Researcher: The target is a head-tail adaptor from Sphingomonas, possibly just one domain of it: MSGGLAGTLRERVTVLRQGAERDALGGAAGDWVEVARVWAAPRPERSVASKDGAVRGALRWTVALRPCPVAVGDRLARGDGLLAVTAVERDPATPDRILVHAEEVA

The starting binder is a 126-residue nanobody: QVQLQESGGGLVQAGGSLRLSCAASERTLSSHVVGWFRQGPGKEREFAAAITAIDSYTYYADSVKGRFTISRDNDKNTVYLQMNSLKPDDTAVYYCAAREKYVGGDDYEPSDFDYWGQGTQVTVSS

Computed backbone of the complex, before any changes:
């Protein structure tokens, strides 16, 4: 952990994963449990403009994280809300961080 | 309800090792964050180590990093704290604590945990 990385990863986020429990209809019903708590740098991606100029749909984020066991389907909890993880990039050339793509949860 | 029981404390010479155990009954700890906290004489209870649910990601206070190792055995519903290279300053009552629900914040604080064991004394003599 270098000073440069510590200087850029300035927000603590918590990785949540939903347990395997199912409801009576077979849908996901498990509790969201903490699987990691790590330093991160969330950055909003450019908004997708609607035809009338208003932003519609979930905002998307790119989140740089310290290495941790995050997976697609997890959520990232932060002071401003929850982000649903849609992709994880683990680049061997940068082993001290990972990149996560996520969408805001309504 | 989770009932937690610590064991493995005792008297040990400086430089020695101890292994603490935290066993649960009634509910599995596999979905819980489990932490070890310690309270030295005249001090407040402080964080030592934690292990998260599922993939068992681990955290350590700076004062114990490199010397203590937390681990989990879900088949035995038990969390361990292996304490090596013990120092007199490690003398404390060690508490096991657990929580299931997410709690915000930057650090692991005693107030974040719902279930507590009664503690086990570790005494490190010089």
């Amino acid at each position: 952990m270098s000073g440069g990385l510590a200087g850029t990863l300035r927000e603590r986020v918590t990785v949540l994963r939903q347990g395997a429990e199912r409801d009576a209809l077979g849908g996901a019903a498990g509790d969201w449990v903490e699987v990691a708590r790590v330093w991160a740098a969330p950055r909003p991606e450019r908004s997708v403009a609607s035809k009338d100029g208003a932003v519609r749909g979930a905002l998307r984020w790119t989140v740089a994280l310290r290495p941790c066991p995050v997976a697609v389907g997890d959520r990232l909890a932060r002071g401003d809300g929850l982000l649903a993880v849609t992709a994880v990039e683990r680049d061997p050339a940068t082993p001290d961080r990972i990149l996560v793509h996520a969408e805001e949860v309504a | 309800q989770v009932q937690l029981q610590e064991s493995g404390g005792g008297l040990v010479q400086a430089g020695g090792s101890l292994r603490l155990s935290c066993a649960a009954s009634e509910r599995t700890l596999s979905s819980h964050v489990v932490g070890w906290f310690r309270q030295g004489p005249g001090k407040e209870r402080e964080f030592a180590a934690a292990i998260t649910a599922i993939d068992s990601y681990t955290y350590y206070a700076d004062s114990v990093k490199g010397r203590f190792t937390i681990s989990r055995d879900n088949d035995k519903n038990t969390v361990y704290l292996q304490m090596n290279s013990l120092k007199p300053d490690d003398t404390a009552v060690y508490y096991c604590a657990a929580r299931e629900k997410y709690v915000g914040g930057d650090d692991y604080e005693p107030s974040d945990f719902d279930y507590w064991g009664q503690g086990t004394q570790v005494t490190v003599s010089s």

How does it sit on the target?

Modeller: The predictions give it no reliable placement. All structures and outcomes here are computed estimates that only experiments could confirm. Residues are numbered sequentially along each chain, with no antibody numbering scheme.

Researcher: Is Y102L+D107N, in the binder's CDR3 loop, bad news for binding?

Modeller: Yes, it is predicted to do worse than the start. The mutations remove an aromatic ring and a negative charge, but neither design has a dependable pose, so contacts cannot say why. The start remains the best design so far.

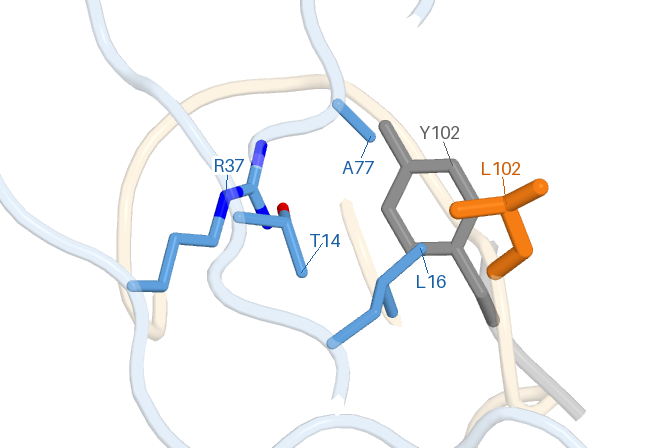
Y102L near target Thr14, Leu16, Arg37 and Ala77, with the old side chain gray, the new one orange and target residues blue. Dashes in these pictures mark polar contacts in a single prediction; a bond that most other predictions lack is treated as absent in the text.

Researcher: How does Y59S+G105I, in CDR2 and CDR3, alter the interaction?

Modeller: The predicted interaction is diminished. A ring shrinks to a small polar group and a flexible glycine gains a branched side chain. The binder still finds no clear position, leaving the cause open.

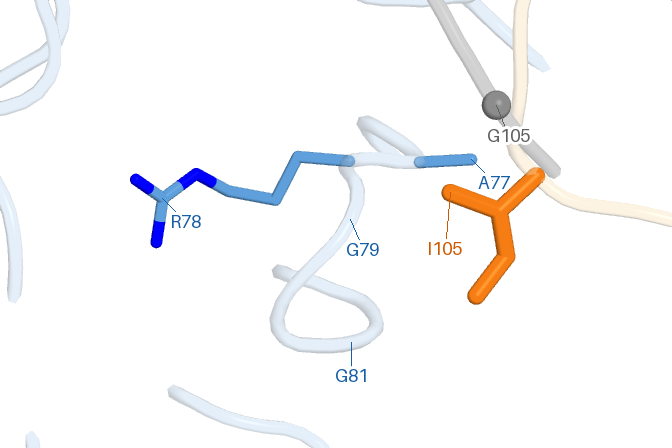
G105I near target Ala77, Arg78 and Gly79, with the old binder laid onto the new pose.

Researcher: Is A53V+Y57E, both in CDR2, harmful or helpful?

Modeller: Harmful, going by the predictions. It adds bulk at binder position 53 and trades a ring for an acid at 57, again with no trustworthy contacts to interpret.

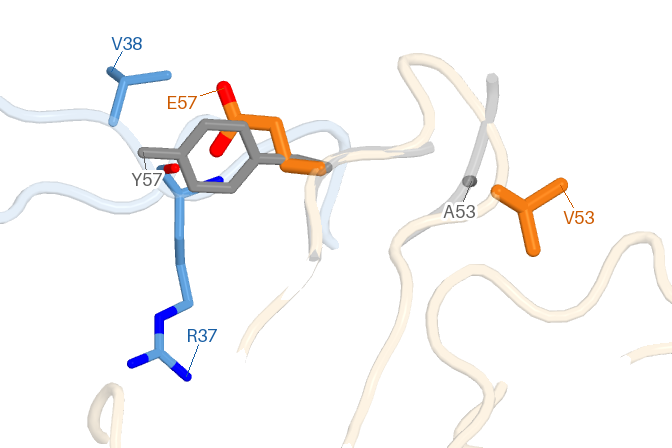
A53V and Y57E with target Arg37 and Val38, the old binder laid onto the new pose.

Researcher: Does S31T+G104V, in CDR1 and CDR3, leave binding intact?

Modeller: Yes, and it improves predicted binding. A defined pose appears, with binder Thr31 grazing target Val33 and binder Val104 resting against target Arg78. Valine offers nonpolar surface that suits an arginine's hydrocarbon stem, and it may steady the loop, though the two mutations share the credit. This becomes the best design so far.

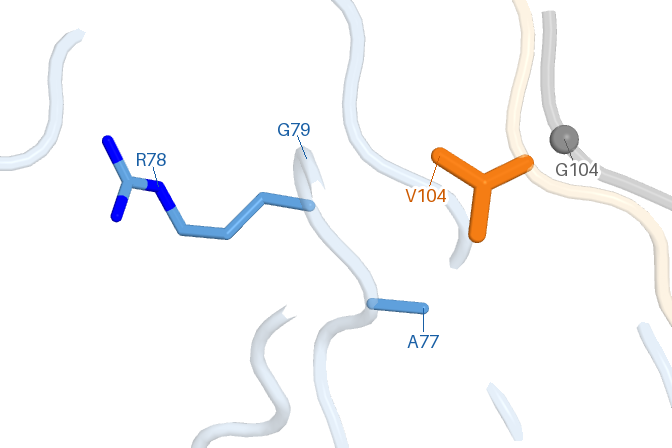
G104V beside target Ala77, Arg78 and Gly79.

Researcher: Is E100W+V103W, in CDR3, favourable or unfavourable?

Modeller: Strongly unfavourable in the model. Binder Glu100 lies near the like-charged target Asp31, and binder Val103 hydrogen-bonds through its backbone to target Arg37. With the tryptophans, the pose becomes uncertain. Their bulk may cost more than any relief from repulsion is worth.

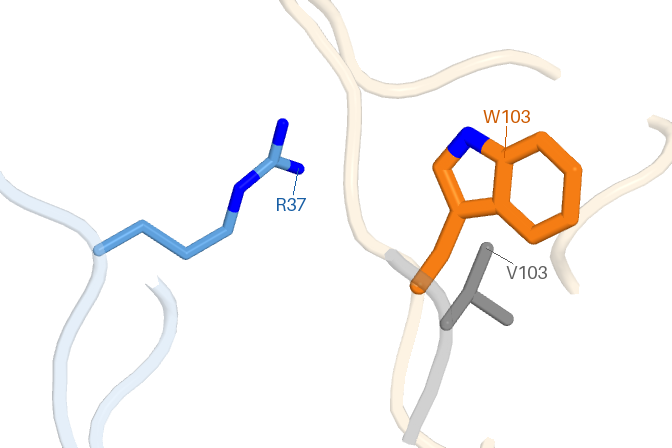
V103W beside target Arg37.

Researcher: Up, down or flat: binding after T31S+T52L, in CDR1 and CDR2?

Modeller: Predicted to go far down, with no settled pose. Serine undoes the earlier mutation at binder position 31, which only brushes target Val33. Binder Thr52 lies against target Glu34 and Val35 and hydrogen-bonds to the latter's backbone. Leucine's side chain cannot make that bond, which may contribute.

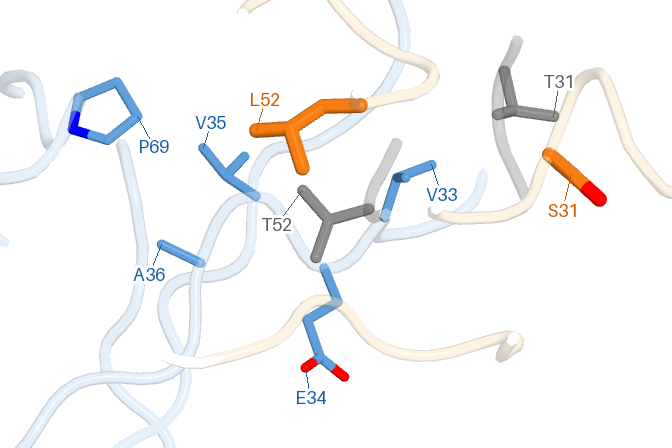
T31S and T52L near target Val33, Glu34, Val35 and Ala36.

Researcher: Is E100K+Y102M, in CDR3, bad news?

Modeller: Yes, the predicted loss is large, and the binder has no clear placement. Lysine might be expected to suit target Asp31 better than glutamate does. But methionine also replaces binder Tyr102, whose ring covers target Leu16 and Ala77, and losing that flat surface could outweigh a better charge match.

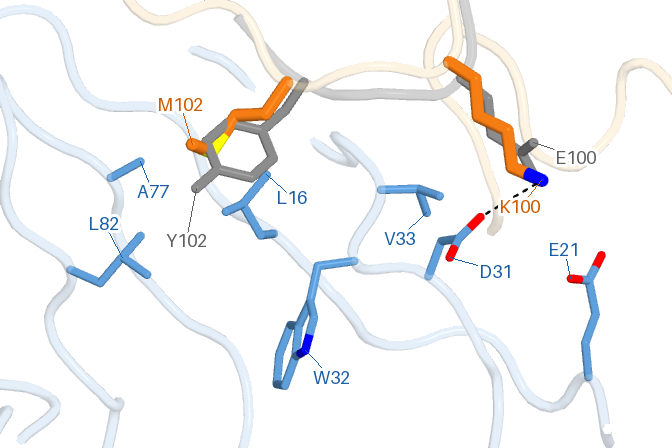
E100K and Y102M near target Leu16, Asp31 and Ala77.

Researcher: How does Y59W+V103Y, in CDR2 and CDR3, alter the interaction?

Modeller: It is greatly diminished in the predictions. Binder Tyr59 leans on target Arg37 and hydrogen-bonds to its backbone, while the backbone of binder Val103 bonds to the same arginine. No reliable pose survives, perhaps because two larger side chains crowd that spot.

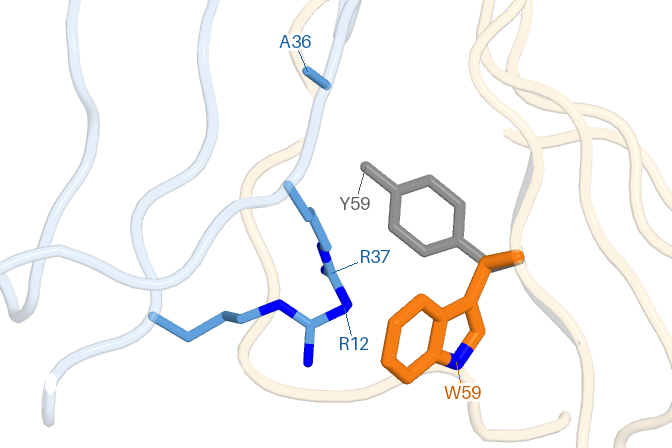
Y59W near target Arg12, Ala36 and Arg37, with the variant laid onto the earlier pose.

Researcher: Is V103E+D107Q, in CDR3, harmful or helpful?

Modeller: Very harmful, the model suggests, and the pose is no longer dependable. Both original binder residues hydrogen-bond to target Arg37 through their backbones, which the replacements could do in principle. The contacts don't explain the loss, though the side chains may help shape the loop.

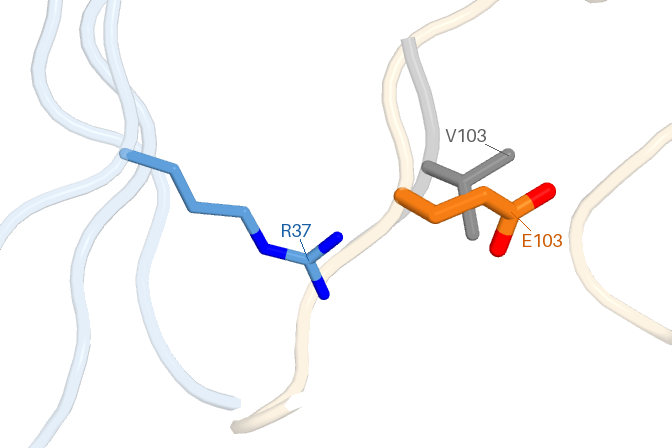
V103E beside target Arg37.

Researcher: Does H32F+T52Y, in CDR1 and CDR2, leave binding intact?

Modeller: Yes, and predicted binding improves greatly. Binder Tyr52 gives up threonine's hydrogen bond but stretches along target Glu34, Val35, Ala36 and Arg37. A broad ring plausibly covers this strand in a way leucine cannot. Binder position 32 has no steady target contact before or after, although phenylalanine could help indirectly.

Neighbours adjust too. Binder Tyr57 gains packing with target Val38, and binder Tyr102 with target Thr14 and Glu34. Meanwhile, Tyr57 loses its bond to the backbone of target Pro67, and binder Tyr59 lets go of target Arg37. Both mutations join the best design so far.

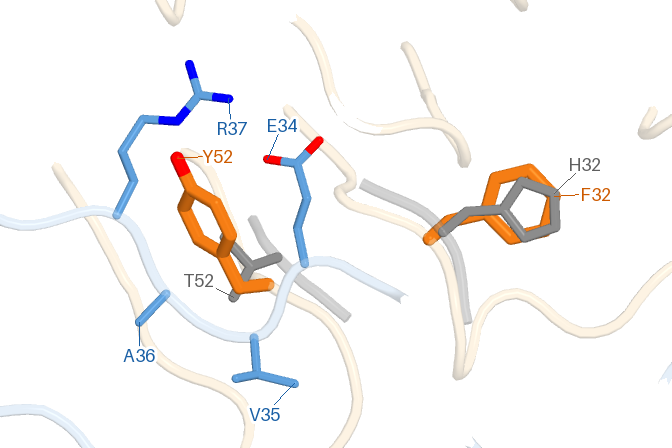
H32F and T52Y with target Glu34, Val35, Ala36 and Arg37.

Researcher: Is D55P+Y57N, in CDR2, favourable or unfavourable?

Modeller: Predicted to be very unfavourable, leaving the placement in doubt. Binder Asp55 forms a salt bridge with target Arg17 and touches target Pro69. Binder Tyr57 nestles among target Ala36, Val38, Cys68 and Pro69. Asparagine is probably too small and polar for that patch, and proline may distort the loop.

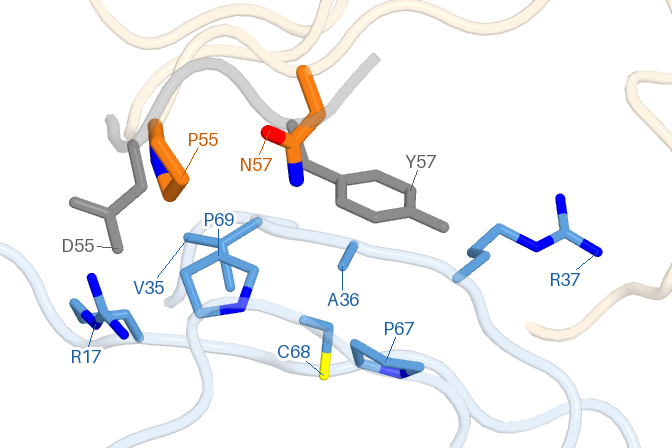
D55P and Y57N near target Arg17, Ala36, Cys68 and Pro69.

Researcher: Up, down or flat after V33E+A53F, in CDR1 and CDR2?

Modeller: Sharply down in the model, with no convincing pose. Binder Val33 touches target Glu34, so glutamate there would bring two acids together. Binder Ala53 sits against target Val33 and makes a backbone-to-backbone hydrogen bond with target Glu34, a close approach that phenylalanine could obstruct.

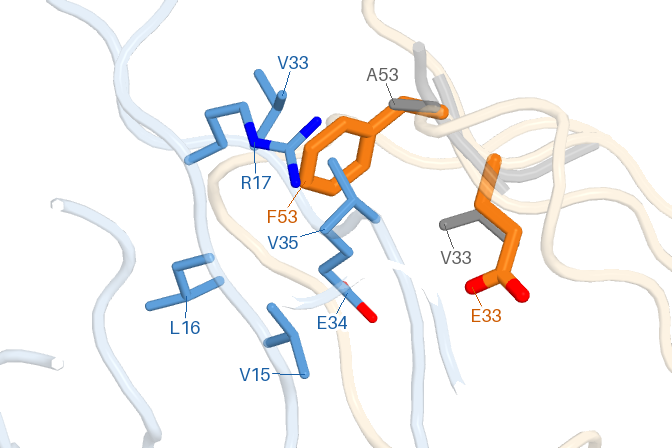
V33E and A53F near target Val33, Glu34 and Val35, with the variant laid onto the earlier pose.

Researcher: Is Y52K+D55I, in CDR2, bad news?

Modeller: Yes, a large drop is predicted, and the pose turns unreliable. Lysine replaces the ring spanning target Glu34 to Arg37 with a flexible, positive chain, while isoleucine cannot pair with target Arg17. Either change could be responsible.

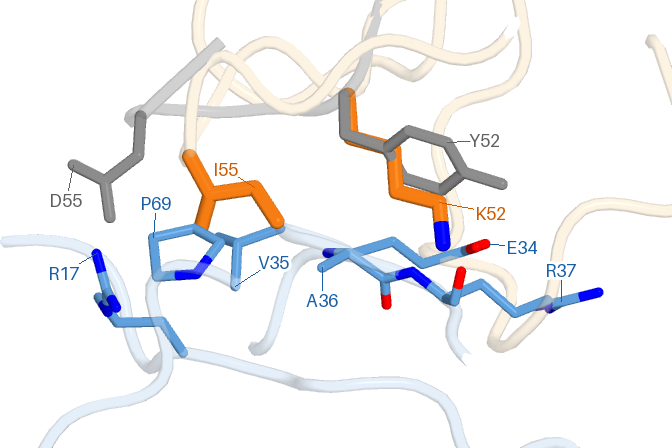
Y52K and D55I near target Arg17, Glu34 and Arg37, with the variant laid onto the earlier pose.

Researcher: How does Y108E+P110E, in CDR3, alter the interaction?

Modeller: The predicted interaction is enhanced. Binder Tyr108 only skims target Arg12, whereas Glu108 forms salt bridges with both target Arg12 and Arg37. That charge match is the likeliest explanation, though binder position 110, which has no steady target contact either way, may contribute.

Binder Tyr59 now rests on target Arg12. Binder Val103 trades its backbone bond to target Arg37 for one to target Thr14, and packs against Arg37 instead. This is now the best design so far.

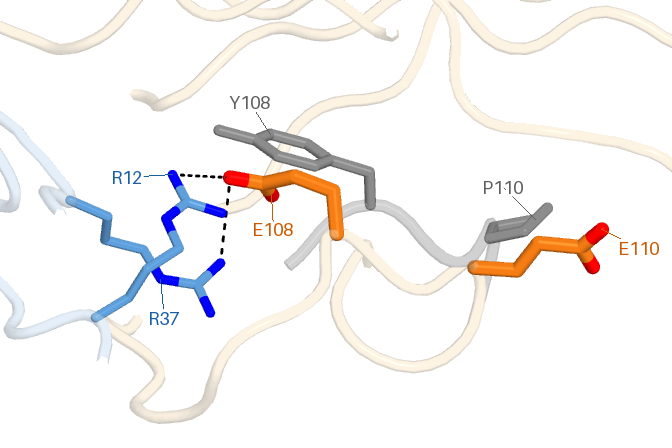
Y108E and P110E with target Arg12 and Arg37.

Researcher: Is A53L+R99H, in CDR2 and CDR3, harmful or helpful?

Modeller: Very harmful, by prediction, with no secure placement. Leucine may crowd the backbone pairing between binder Ala53 and target Glu34. Binder Arg99 also forms a salt bridge with Glu34, despite lying near the positive target Arg37. Histidine, shorter and mostly neutral, would probably sacrifice that bridge.

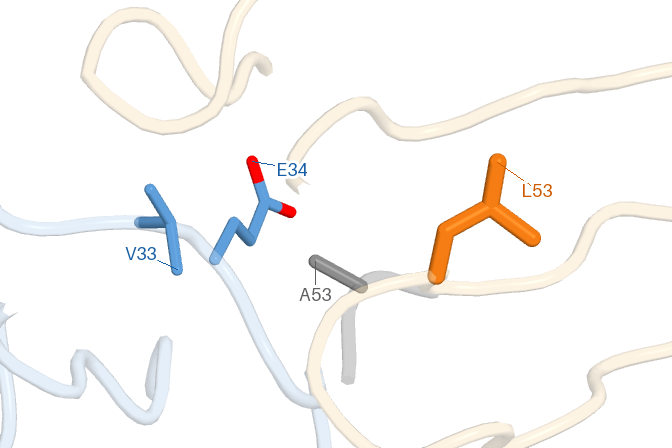
A53L beside target Val33 and Glu34, with the variant laid onto the earlier pose.

Researcher: Does D55S+Y57F, in CDR2, leave binding intact?

Modeller: Yes, predicted binding is essentially untouched. Binder Phe57 keeps tyrosine's contacts with target Ala36, Val38, Cys68 and Pro69, suggesting that the ring matters more than the hydroxyl. Binder Ser55 loses the salt bridge to target Arg17, but still touches Pro69 and hydrogen-bonds to the backbone of target Val35, which may compensate. Binder Ile54 also loses contact with Arg17. With no clear gain, the pair is not carried forward.

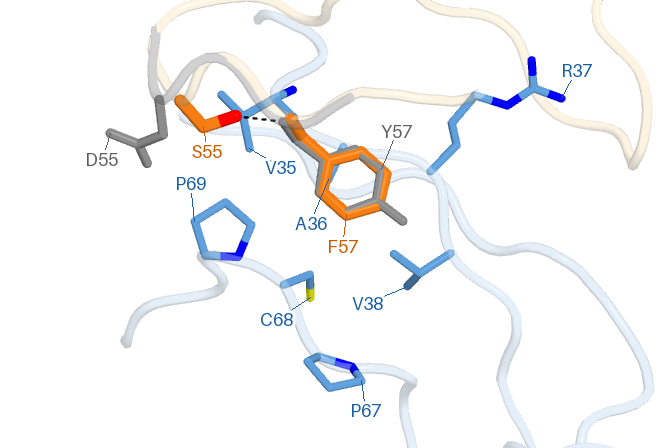
D55S and Y57F near target Val35, Ala36, Val38, Cys68 and Pro69.

Researcher: Is Y59H+Y102R, in CDR2 and CDR3, favourable or unfavourable?

Modeller: Heavily unfavourable as modelled, and the pose is unresolved. Binder Tyr102 covers target Thr14, Leu16, Glu34 and Ala77, a largely uncharged surface that probably suits a ring better than arginine. Histidine also offers target Arg12 less surface than binder Tyr59 does.

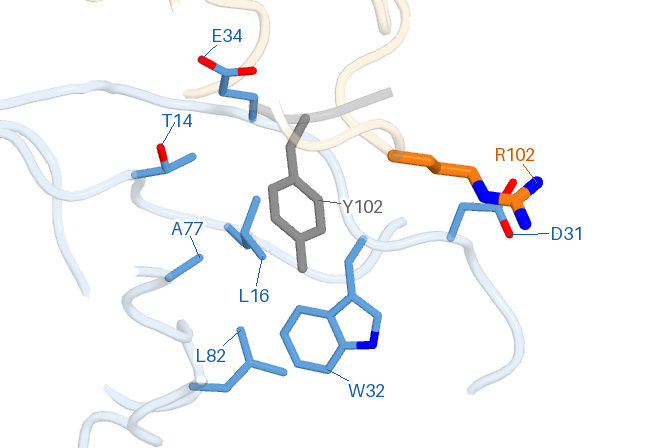
Y102R near target Thr14, Leu16, Glu34 and Ala77, with the variant laid onto the earlier pose.

Researcher: Up, down or flat after D107K+E108T, in CDR3?

Modeller: Far down, the predictions say, with no reliable pose. Threonine cannot keep binder Glu108's salt bridges to target Arg12 and Arg37. Lysine adds positive charge where the backbone of binder Asp107 bonds to Arg37. Together they probably spoil the charge match.

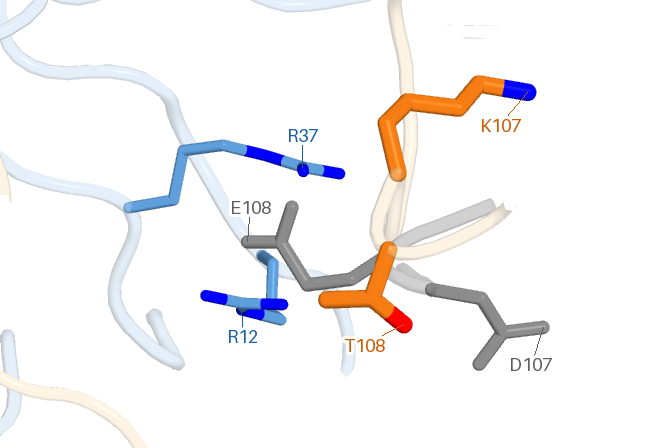
D107K and E108T near target Arg12 and Arg37, with the variant laid onto the earlier pose.

Researcher: Is D55F+V103M, in CDR2 and CDR3, bad news?

Modeller: Yes, predicted binding falls steeply and the placement becomes uncertain. Phenylalanine removes binder Asp55's bridge to target Arg17, but serine is tolerated there, so bulk or lost polarity seems more relevant. Methionine may also disturb binder Val103's fit against target Arg37 and its backbone bonds to target Thr14 and Glu34.

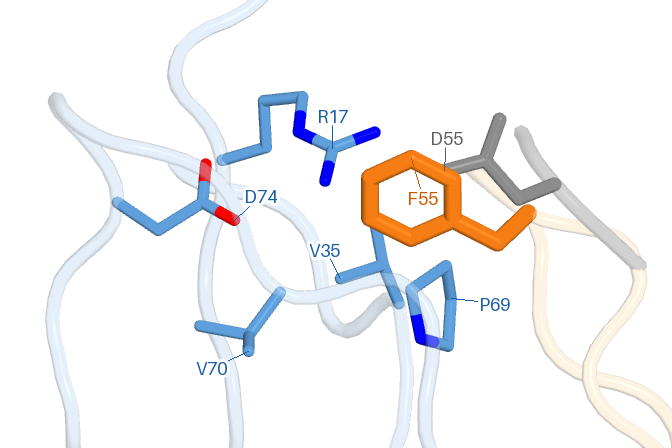
D55F near target Arg17, Val35 and Pro69, with the variant laid onto the earlier pose.

Researcher: Which design comes out best overall?

Modeller: The one carrying S31T+H32F+T52Y+G104V+Y108E+P110E: QVQLQESGGGLVQAGGSLRLSCAASERTLSTFVVGWFRQGPGKEREFAAAIYAIDSYTYYADSVKGRFTISRDNDKNTVYLQMNSLKPDDTAVYYCAAREKYVVGDDEEESDFDYWGQGTQVTVSS

It is predicted to bind far better than the start, with moderate confidence in the interface.

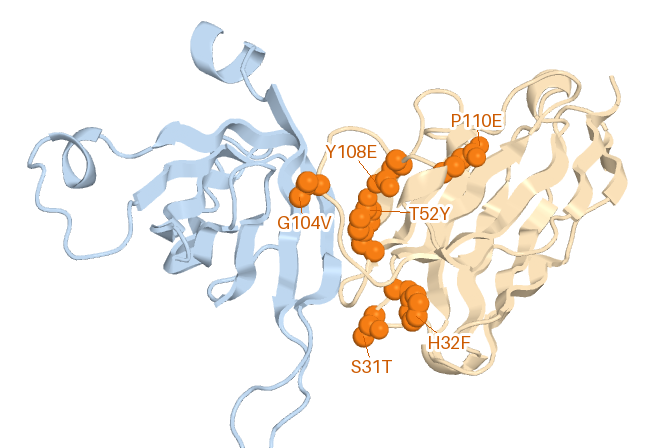
The final complex, with the target pale blue, the binder pale orange and side chains that differ from the start as orange spheres.

Researcher: What does this target want from a binder?

Modeller: The predictions favour aromatic cover and well-placed charge, although every mutation comes in a pair, so individual roles are inferred. In the binder, they favour tyrosine at 52 along the target's Glu34 to Arg37 strand, tyrosine or phenylalanine at 57 against target Val38 and Pro69, and tyrosine at 102 over target Leu16 and Ala77.

Target Arg12 and Arg37 are met by an acidic stretch of CDR3, with salt bridges from binder Glu108 and backbone bonds from Gly105, Asp106 and Asp107. Binder Tyr59 adds packing on Arg12, and binder Arg99 pairs with target Glu34. Compact side chains are favoured elsewhere in the binder: alanine at 53, aspartate or serine at 55, and valine at 103 and 104.

The predictions argue against extra bulk at binder positions 53, 55 and 103, losing the rings at 52, 57 and 102, putting an acid at 33 beside target Glu34, or bringing positive charge into the stretch that faces target Arg12 and Arg37.